# Editing an antibody against a Spirochaetota nucleotidyltransferase domain protein

The starting design was an antibody Fv set against a largely helical surface of a polymerase beta nucleotidyltransferase domain-containing protein from unclassified Spirochaetota. Every structure and binding outcome here came from computation rather than experiment.

Target: MLNYSIDFDYEKKYLEILKNIILFKCKDTNCKIFLFGSRARQKYRRDSDYDIGFENIDKKTFLKLKWDIEIEIEESIVPHSIDLINFDEADNNFKKYALKDIIVWKN

Starting design: VH: EVQLVQSGAEVKKPGASVKVSCKASGFIFPYVLTHWVRQRPGQGLEWIGWIFLADGETMFDPKFQGKARITVDASISTAYLELSRLRSDDTAVYYCSRPPLLYWGQGTLVTVSS VL: AVVMTQTPLSLPVTLGQPASISCKSSQSLVNRKGRTYLNWFQQRPGQSPKRLIYLAPNRVSGVPDRFSGSGSGTDFTLKISRVEAEDLGVYYCWQSLRKKVTFGQGTKLEIK

Predicted starting complex, target first:
């Protein structure tokens, strides 16, 4: 069972896959990783995107990880789109809103 | 570094079945697809299907539906392709490939002749 | 289903000269994030396929810079700026966007 407050059983399979792929690809980093957006706020539809935030990661490393993660997800059975956002480079107004409701995956 | 090692060549008669294996060395990560592809003599590549190692979910090209069966033994990081009711035009080299589509097995020649 | 069409199917070349191979898809290979899921690989006689260009136009590490991939949407080109003897073989385009992989027919690069 996932440690999230996500209510739909349909989501358990794909969320576990997403989380495991992302955490595996990022295992040699010290960055913070978290779910945000509609899925973190529990205001989502079955086909909603997954929004994943990163903090404490340099631009070059993030872009390489983003590339690798996106390829792996696309070649998995996960049907959803994902958004990988580097919060170290994000607009301050966006961060203020997005960080209100997050689910931390890695500190 | 991952290597995909396939089982050896097979010679079969029409109507028989064959089972080809593809074992990964050096890395076990269950959230990956294993694809099977064939190449008939003097022809291009044909995608057969894939299996998702974590849960055994499969997908096939329609022309292989019912003819091919793909299975996995995740404990030994091995995928299998089984072809039934072999015909002479099933003679081909069969390849496995694992995501992100960087790794190809060495190929397994299956010859079907009477 | 996505159909991949390569032209030409056979491409006679002179060593040291450029070569160009076309690949057309029946559907766009661009996903919602703008990433293009078109790959190129080379198969030398008696060998397993070897990836050259992934998620166009990116060269795989170790591939010589005389290889380049271009195009987007449905029309793609593989170029070899100066053909060398080691480049002879068959070249395939391949799409991986829909998890149902499909291949072009192949283009045989051979001495004129």
């Amino acid at each position: 069972m996932l440690n999230y407050s996500i209510d739909f059983d349909y989501e358990k399979k794909y969320l576990e896959i997403l989380k495991n792929i992302i955490l595996f690809k990022c295992k040699d980093t010290n960055c913070k990783i978290f779910l945000f957006g509609s899925r973190a706020r529990q205001k989502y539809r079955r086909d909603s995107d997954y929004d994943i935030g990163f903090e404490n990661i340099d631009k070059k490393t993030f872009l390489k990880l983003k590339w690798d993660i996106e390829i792996e997800i696309e070649e998995s059975i996960v049907p959803h789109s994902i958004d990988l956002i580097n919060f170290d480079e994000a607009d301050n107004n966006f961060k203020k809103y997005a960080l209100k409701d997050i689910i931390v995956w890695k500190n | 570094e991952v290597q995909l090692v396939q089982s050896g060549a097979e010679v079969k008669k029409p109507g028989a079945s064959v089972k080809v294996s593809c074992k990964a060395s050096g890395f076990i990560f269950p959230y990956v697809l294993t694809h099977w592809v064939r190449q008939r003599p003097g022809q291009g590549l044909e995608w057969i299907g894939w299996i998702f190692l974590a849960d055994g979910e499969t997908m096939f090209d329609p022309k292989f539906q019912g003819k091919a069966r793909i299975t996995v033994d995740a404990s030994i990081s091995t995928a299998y392709l089984e072809l039934s009711r072999l015909r002479s035009d099933d003679t081909a080299v069969y390849y496995c490939s694992r995501p992100p589509l960087l790794y190809w097995g060495q190929g397994t020649l299956v010859t079907v002749s009477s | 289903a996505v159909v991949m069409t390569q032209t030409p199917l056979s491409l006679p070349v002179t060593l040291g000269q450029p070569a160009s191979i076309s690949c057309k898809s029946s559907q766009s290979l661009v996903n919602r994030k703008g990433r293009t899921y078109l790959n190129w690989f080379q198969q030398r006689p008696g060998q397993s396929p070897k990836r050259l260009i992934y998620l166009a136009p990116n060269r795989v590490s170790g591939v010589p810079d005389r290889f380049s991939g271009s195009g987007s949407g449905t029309d793609f080109t593989l170029k070899i700026s100066r053909v060398e003897a080691e480049d002879l073989g068959v070249y395939y385009c391949w799409q991986s966007l829909r998890k149902k992989v499909t291949f072009g027919q192949g283009t045989k690069l051979e001495i004129k």

Numbering is sequential along each chain. Binder residues are marked heavy or light, and all others are the target's.

Heavy-chain aromatics covered a hydrophobic patch formed by target Ile17, Ile21, Phe24 and Ile77. The light chain lay along the helix bearing Trp67, Glu70, Ile71 and Glu74, and reached out to Asp83.

## Heavy Pro100 to Glu and Leu101 to Glu

In CDR-H3, heavy Pro100 grazed target Ile71 and Glu75, while heavy Leu101 had no lasting contact. With both changed to Glu, the binder was predicted to underperform the starting design, which remained the running best. No reliable pose emerged, but acidic target residues nearby may have repelled the added charges.

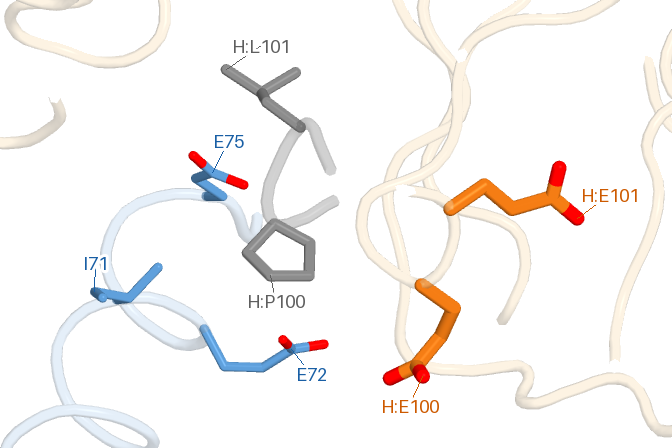
Heavy Pro100 to Glu and Leu101 to Glu, overlaid on the earlier pose near Ile71, Glu72 and Glu75, with old side chains gray, new ones orange and target residues blue. Here and below, any dashes link polar atoms that lie close in one sampled model; only those that persist from model to model count as bonds in the text.

## Light Lys33 to Gln

Light Lys33, in CDR-L1, formed a salt bridge with target Asp83 and hydrogen-bonded to the Ile82 backbone. The change to Gln seemed to do nothing for predicted binding and was dropped. Glutamine bonded to Asp49 and rested against Ser81, perhaps an even trade.

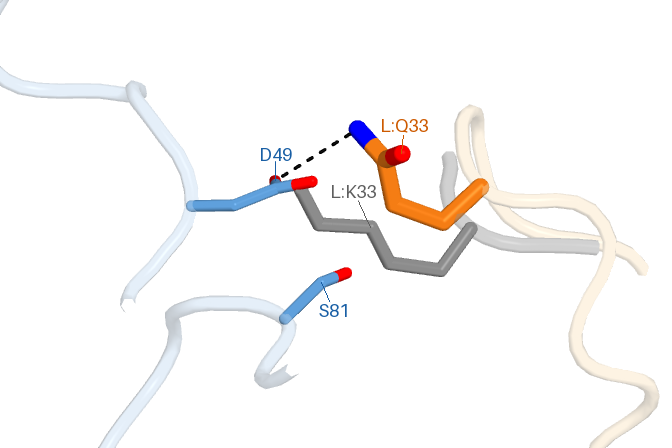
Light Lys33 to Gln near target Asp49 and Ser81, with the old binder overlaid on the new pose.

## Heavy Trp50 to Phe and light Tyr37 to Arg

Heavy Trp50 lay against target Ile77, and light Tyr37 against Glu74. With Phe and Arg in their places, the target was predicted to be engaged about as well as by the running best, which stayed. The smaller ring still reached Ile77, and arginine formed a salt bridge with Glu74, for no net gain.

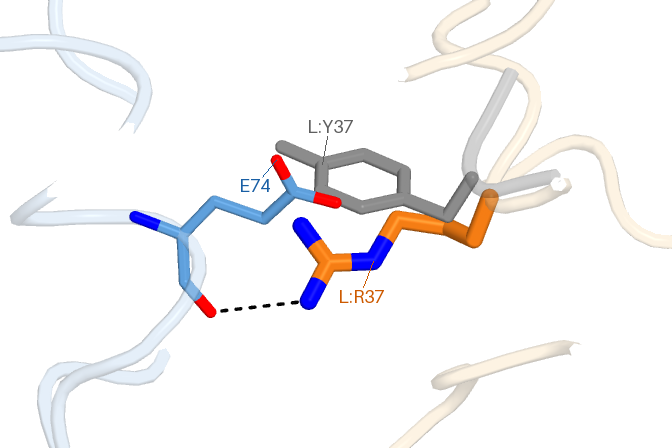
Light Tyr37 to Arg beside target Glu74, with the old binder overlaid on the new pose.

## Heavy Tyr31 to Leu, Phe52 to Leu and Asp55 to Glu

Heavy Tyr31 touched target Ile17 and Ile21 and hydrogen-bonded to Asn20. Heavy Phe52 covered Ile17, Ser76 and Ile77, and heavy Asp55 paired with Lys13. With these edits, the binder was expected to grip far worse. It could not be placed confidently; losing both rings was a plausible cause.

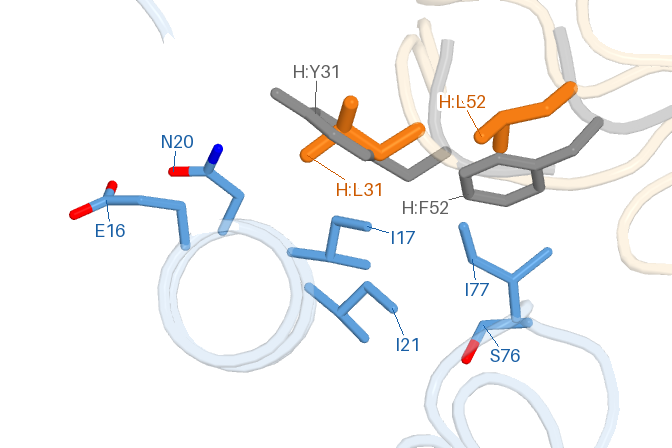
Heavy Tyr31 to Leu and Phe52 to Leu near target Ile17, Asn20, Ile21 and Ile77.

## Heavy Arg98 to Asn and light Leu55 to Tyr

Heavy Arg98 had no stable target contact, and light Leu55, in CDR-L2, touched Ile71. With Asn and Tyr in place, the binder was predicted to outperform the running best, and both edits were carried forward. Tyrosine kept Ile71, reached Glu74 and hydrogen-bonded to Glu75, while asparagine stayed out of contact. A ring tipped with a hydroxyl plausibly suited this mixed hydrophobic and acidic surface, though hydrogen bonds also appeared elsewhere and neither edit was tested alone.

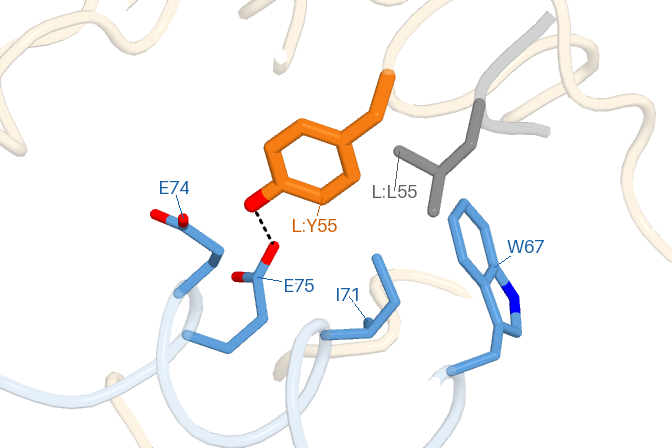
Light Leu55 to Tyr among target Trp67, Ile71, Glu74 and Glu75.

## Heavy Tyr31 to Leu and Phe52 to Tyr

Both original rings met target Ile17. The paired change seemed to hurt predicted binding badly and left the pose uncertain. Since heavy position 52 stayed aromatic, suspicion fell on losing heavy Tyr31, although the new hydroxyl could also have interfered.

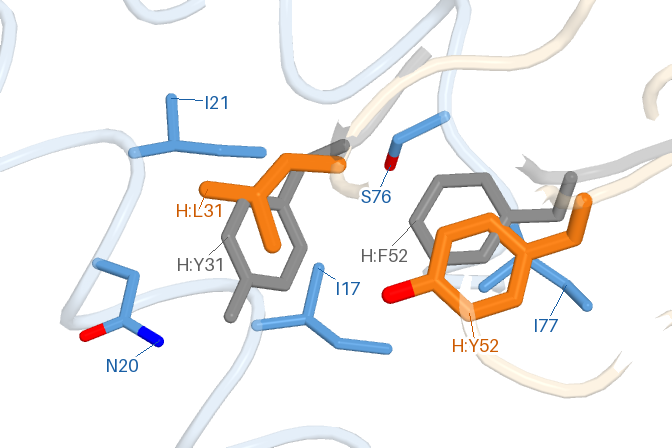
Heavy Tyr31 to Leu and Phe52 to Tyr near target Ile17, Asn20, Ser76 and Ile77.

## Heavy Pro99 to Leu

Heavy Pro99 only brushed target Glu75. With Leu in place, modelled engagement was worse than with the running best. Leucine made similarly faint contact, and a salt bridge from light Arg51 to Glu75 disappeared. Proline's rigidity may have held CDR-H3 in a useful shape.

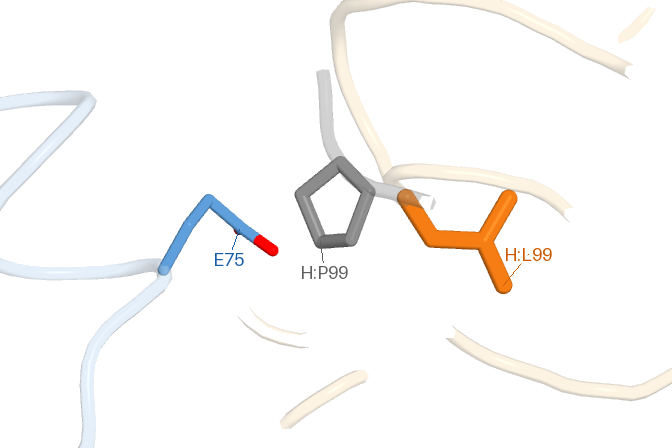
Heavy Pro99 to Leu beside target Glu75.

## Heavy Asp55 to Phe

Heavy Asp55, in CDR-H2, now only skimmed target Lys13 and Ile77. With Phe, the binder was predicted to grip better and became the running best. The ring settled against Lys13, Glu16 and Ile17, and heavy Tyr31 gained a hydrogen bond to Glu16. Wider hydrophobic coverage probably outweighed a loosely engaged charge.

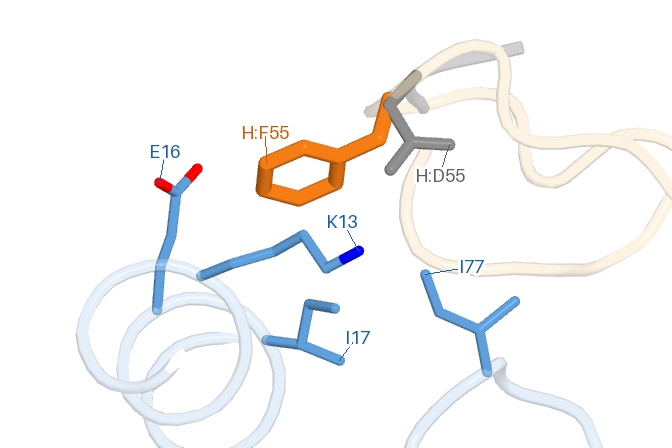
Heavy Asp55 to Phe among target Lys13, Glu16, Ile17 and Ile77.

## Heavy Glu57 to Arg and light Tyr55 to Leu

Heavy Glu57 formed a salt bridge with target Lys13, and light Tyr55 held Ile71 and Glu75. With Arg and Leu in place, the binder was predicted to fall far below the running best. No dependable pose was found. Repulsion from Lys13 and loss of the tyrosine's hydrogen bond could both have contributed.

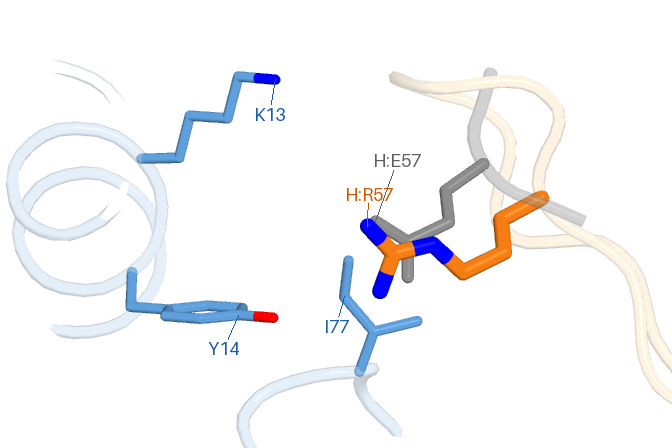
Heavy Glu57 to Arg near target Lys13, Tyr14 and Ile77.

## Heavy Tyr31 to Asp

Heavy Tyr31, in CDR-H1, lay on target Ile17 and hydrogen-bonded to Glu16 and Asn20. The change to Asp seemed to hurt predicted binding severely. The pose was unresolved, but a short acid would likely cover Ile17 poorly and repel Glu16.

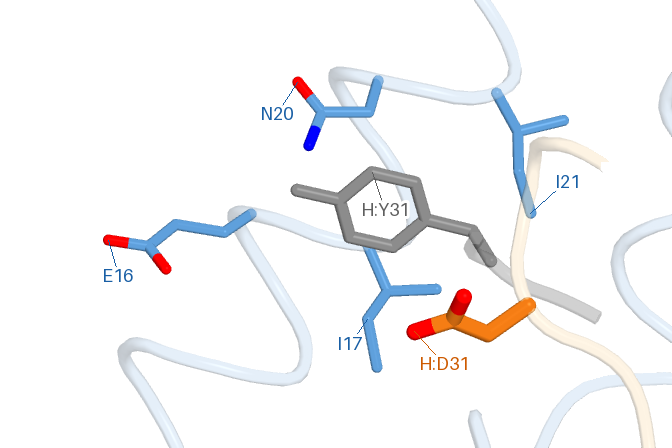
Heavy Tyr31 to Asp near target Glu16, Ile17, Asn20 and Ile21.

## Light Tyr37 to Leu

Light Tyr37 touched and hydrogen-bonded to target Glu74. With Leu in place, computed engagement roughly equalled that of the running best, which stayed. Leucine kept the contact while light Asn31 gained a hydrogen bond to Glu74, possibly compensating.

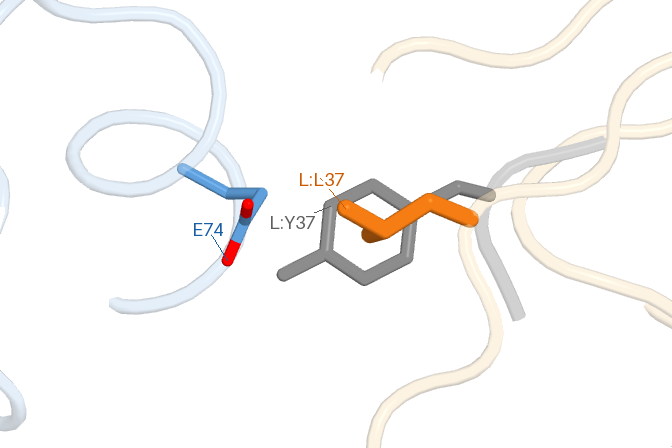
Light Tyr37 to Leu beside target Glu74.

## Heavy Val32 to Arg, heavy Ala54 to Arg and light Tyr37 to Gln

Heavy Val32 grazed target Glu72 and Glu75, heavy Ala54 had no persistent partner, and light Tyr37 bonded to Glu74. With these edits, the binder was expected to grip better, and all three were carried forward. Heavy Arg32 formed a salt bridge with Glu72, despite the like charge of nearby Lys25, and heavy Arg54 formed another with Glu16. Light Gln37 preserved the bond to Glu74. Better charge matching was the likely reason, though this variant could not apportion the credit.

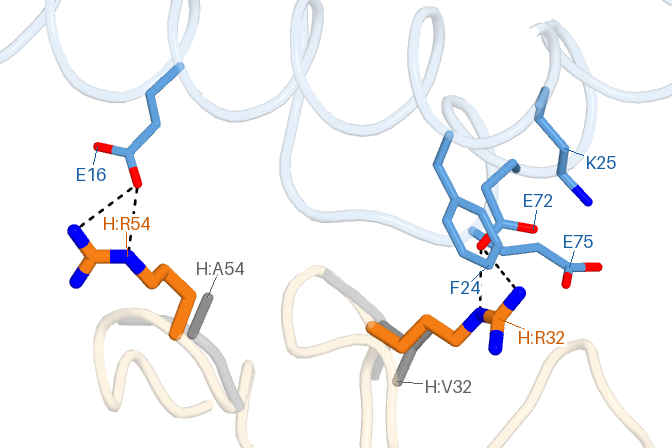
Heavy Val32 to Arg and Ala54 to Arg near target Glu16, Lys25, Glu72 and Glu75.

## Heavy Ile28 to Leu, heavy Pro100 to Met and light Ser96 to Asn

Of the old residues, only heavy Pro100 steadily touched the target, at Glu72 and Glu75. With the edits in place, the binder was predicted to underperform the running best. Methionine kept those contacts, leucine reached Phe24 and asparagine bonded to Glu75. However, heavy Phe29 lost Ile21 and Phe24, and heavy Tyr31 lost its bond to Asn20, which probably cost more than was gained.

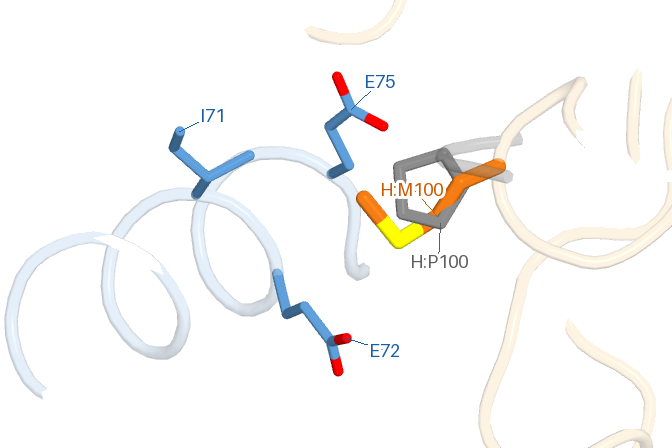
Heavy Pro100 to Met near target Ile71, Glu72 and Glu75.

## Heavy Ile28 to Leu

Heavy Ile28 had no regular target contact. Alone, the change to Leu seemed to do nothing for predicted binding and was dropped. Leucine also stayed clear, suggesting that the preceding loss involved the other edits or the combination.

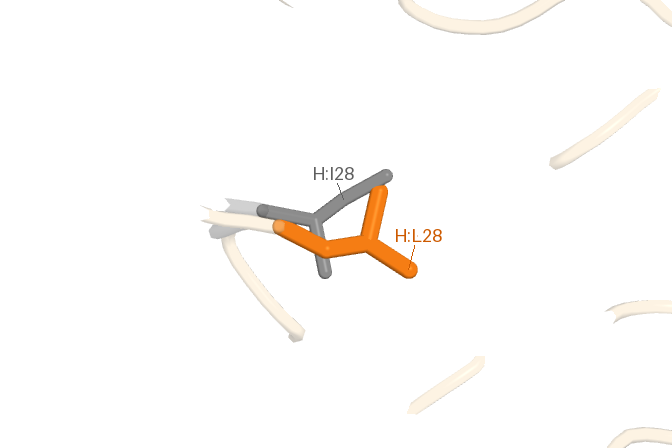
Heavy Ile28 to Leu, with no target residue close enough to draw.

## Heavy Arg54 to Tyr

Heavy Arg54 formed a salt bridge with target Glu16. With Tyr in place, the target was predicted to be engaged less well than by the running best. Tyrosine still touched and hydrogen-bonded to Glu16, suggesting that the charge mattered, although light-chain contacts shifted too.

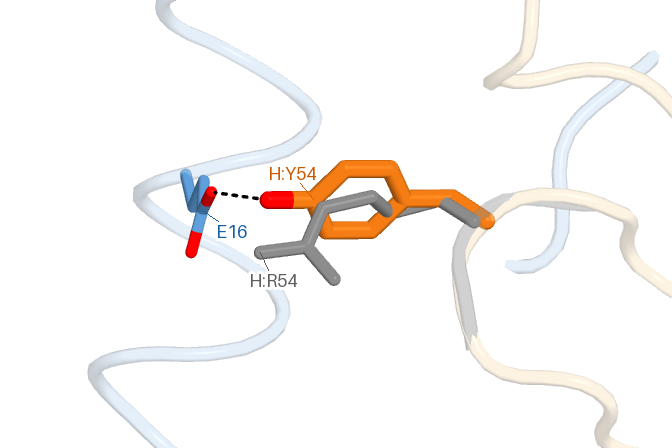
Heavy Arg54 to Tyr beside target Glu16.

## Light Lys33 to Gln, revisited

Light Lys33 still held target Asp83 and the Ile82 backbone. With Gln, the modelled grip was about the same, and lysine was retained. Glutamine kept the backbone bond, so the salt bridge again looked dispensable.

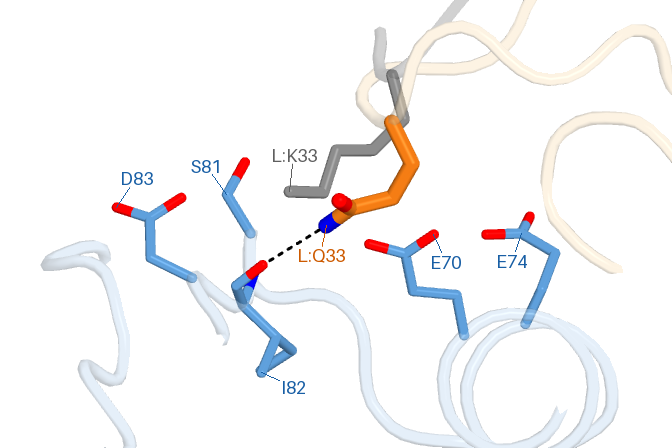
Light Lys33 to Gln near target Ser81, Ile82 and Asp83.

## Heavy Tyr31 to Arg

Heavy Tyr31 still engaged target Glu16, Ile17 and Asn20. With Arg in place, the binder was predicted to underperform the running best by a wide margin. Arginine merely brushed Asn20 and Phe24, and heavy Phe29 lost Ile21 and Phe24. The tyrosine ring apparently supported neighboring contacts as well as its own.

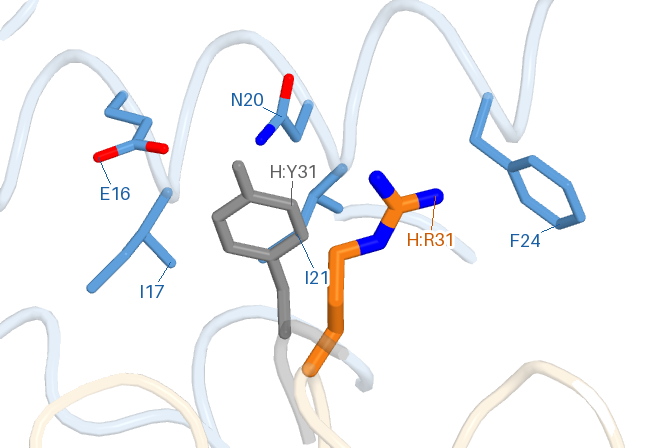
Heavy Tyr31 to Arg among target Glu16, Ile17, Asn20, Ile21 and Phe24.

## Heavy Phe55 to Tyr, heavy Pro99 to Val and light Tyr55 to Gln

Heavy Phe55 covered target Lys13 and Ile17, heavy Pro99 skimmed Glu75, and light Tyr55 held Ile71 and Glu75. With these edits, the binder was expected to grip far worse. Heavy Tyr55 kept the ring's contacts and bonded to Glu16, but valine only grazed Glu72, and glutamine scarcely reached Glu74. Losing the light-chain ring, the proline or both seemed the likeliest cause.

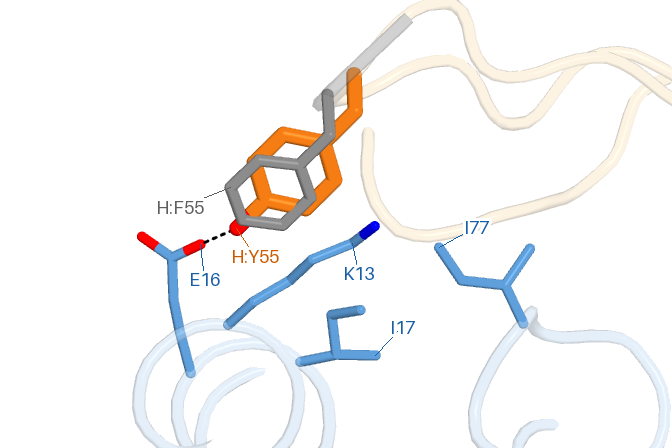
Heavy Phe55 to Tyr near target Lys13, Glu16, Ile17 and Ile77.

## The final design

The overall best carried heavy Val32 to Arg, Ala54 to Arg, Asp55 to Phe and Arg98 to Asn, with light Tyr37 to Gln and Leu55 to Tyr. It was predicted to bind far better than the start, with a confidently modelled interface.

Final design: VH: EVQLVQSGAEVKKPGASVKVSCKASGFIFPYRLTHWVRQRPGQGLEWIGWIFLRFGETMFDPKFQGKARITVDASISTAYLELSRLRSDDTAVYYCSNPPLLYWGQGTLVTVSS VL: AVVMTQTPLSLPVTLGQPASISCKSSQSLVNRKGRTQLNWFQQRPGQSPKRLIYYAPNRVSGVPDRFSGSGSGTDFTLKISRVEAEDLGVYYCWQSLRKKVTFGQGTKLEIK

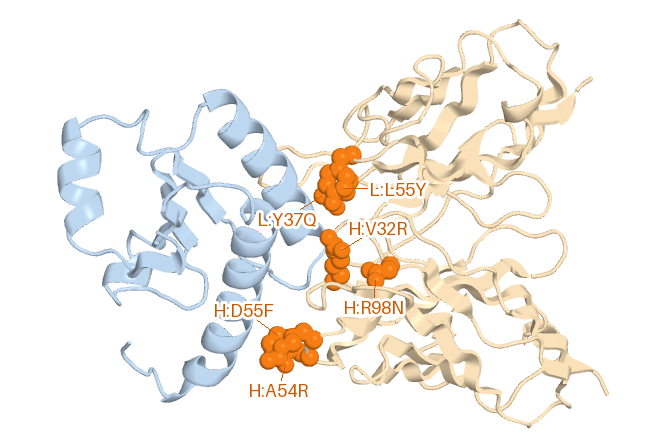
The final complex, with the target pale blue, the binder pale orange and side chains that differ from the start as orange spheres.

## What this target wants

The predictions favored aromatic cover over the target's hydrophobic patch, supplied by heavy Phe27, Phe29, Tyr31, Trp50, Phe52 and Phe55. Heavy Tyr31 had the strongest support, since every variant replacing it fared far worse. Around that patch, they favored complementary charges: heavy Arg54 facing Glu16 and, on evidence from combined edits, heavy Arg32 facing Glu72 and heavy Glu57 facing Lys13. The better designs also placed light Tyr55 across Ile71 and Glu75.

Light positions 33 and 37 and heavy position 28 tolerated the alternatives tried. The predictions argued against stripping rings from the Ile17 region, replacing the CDR-H3 prolines, adding acids beside the target's glutamates, or gaining new contacts at the expense of established aromatic ones.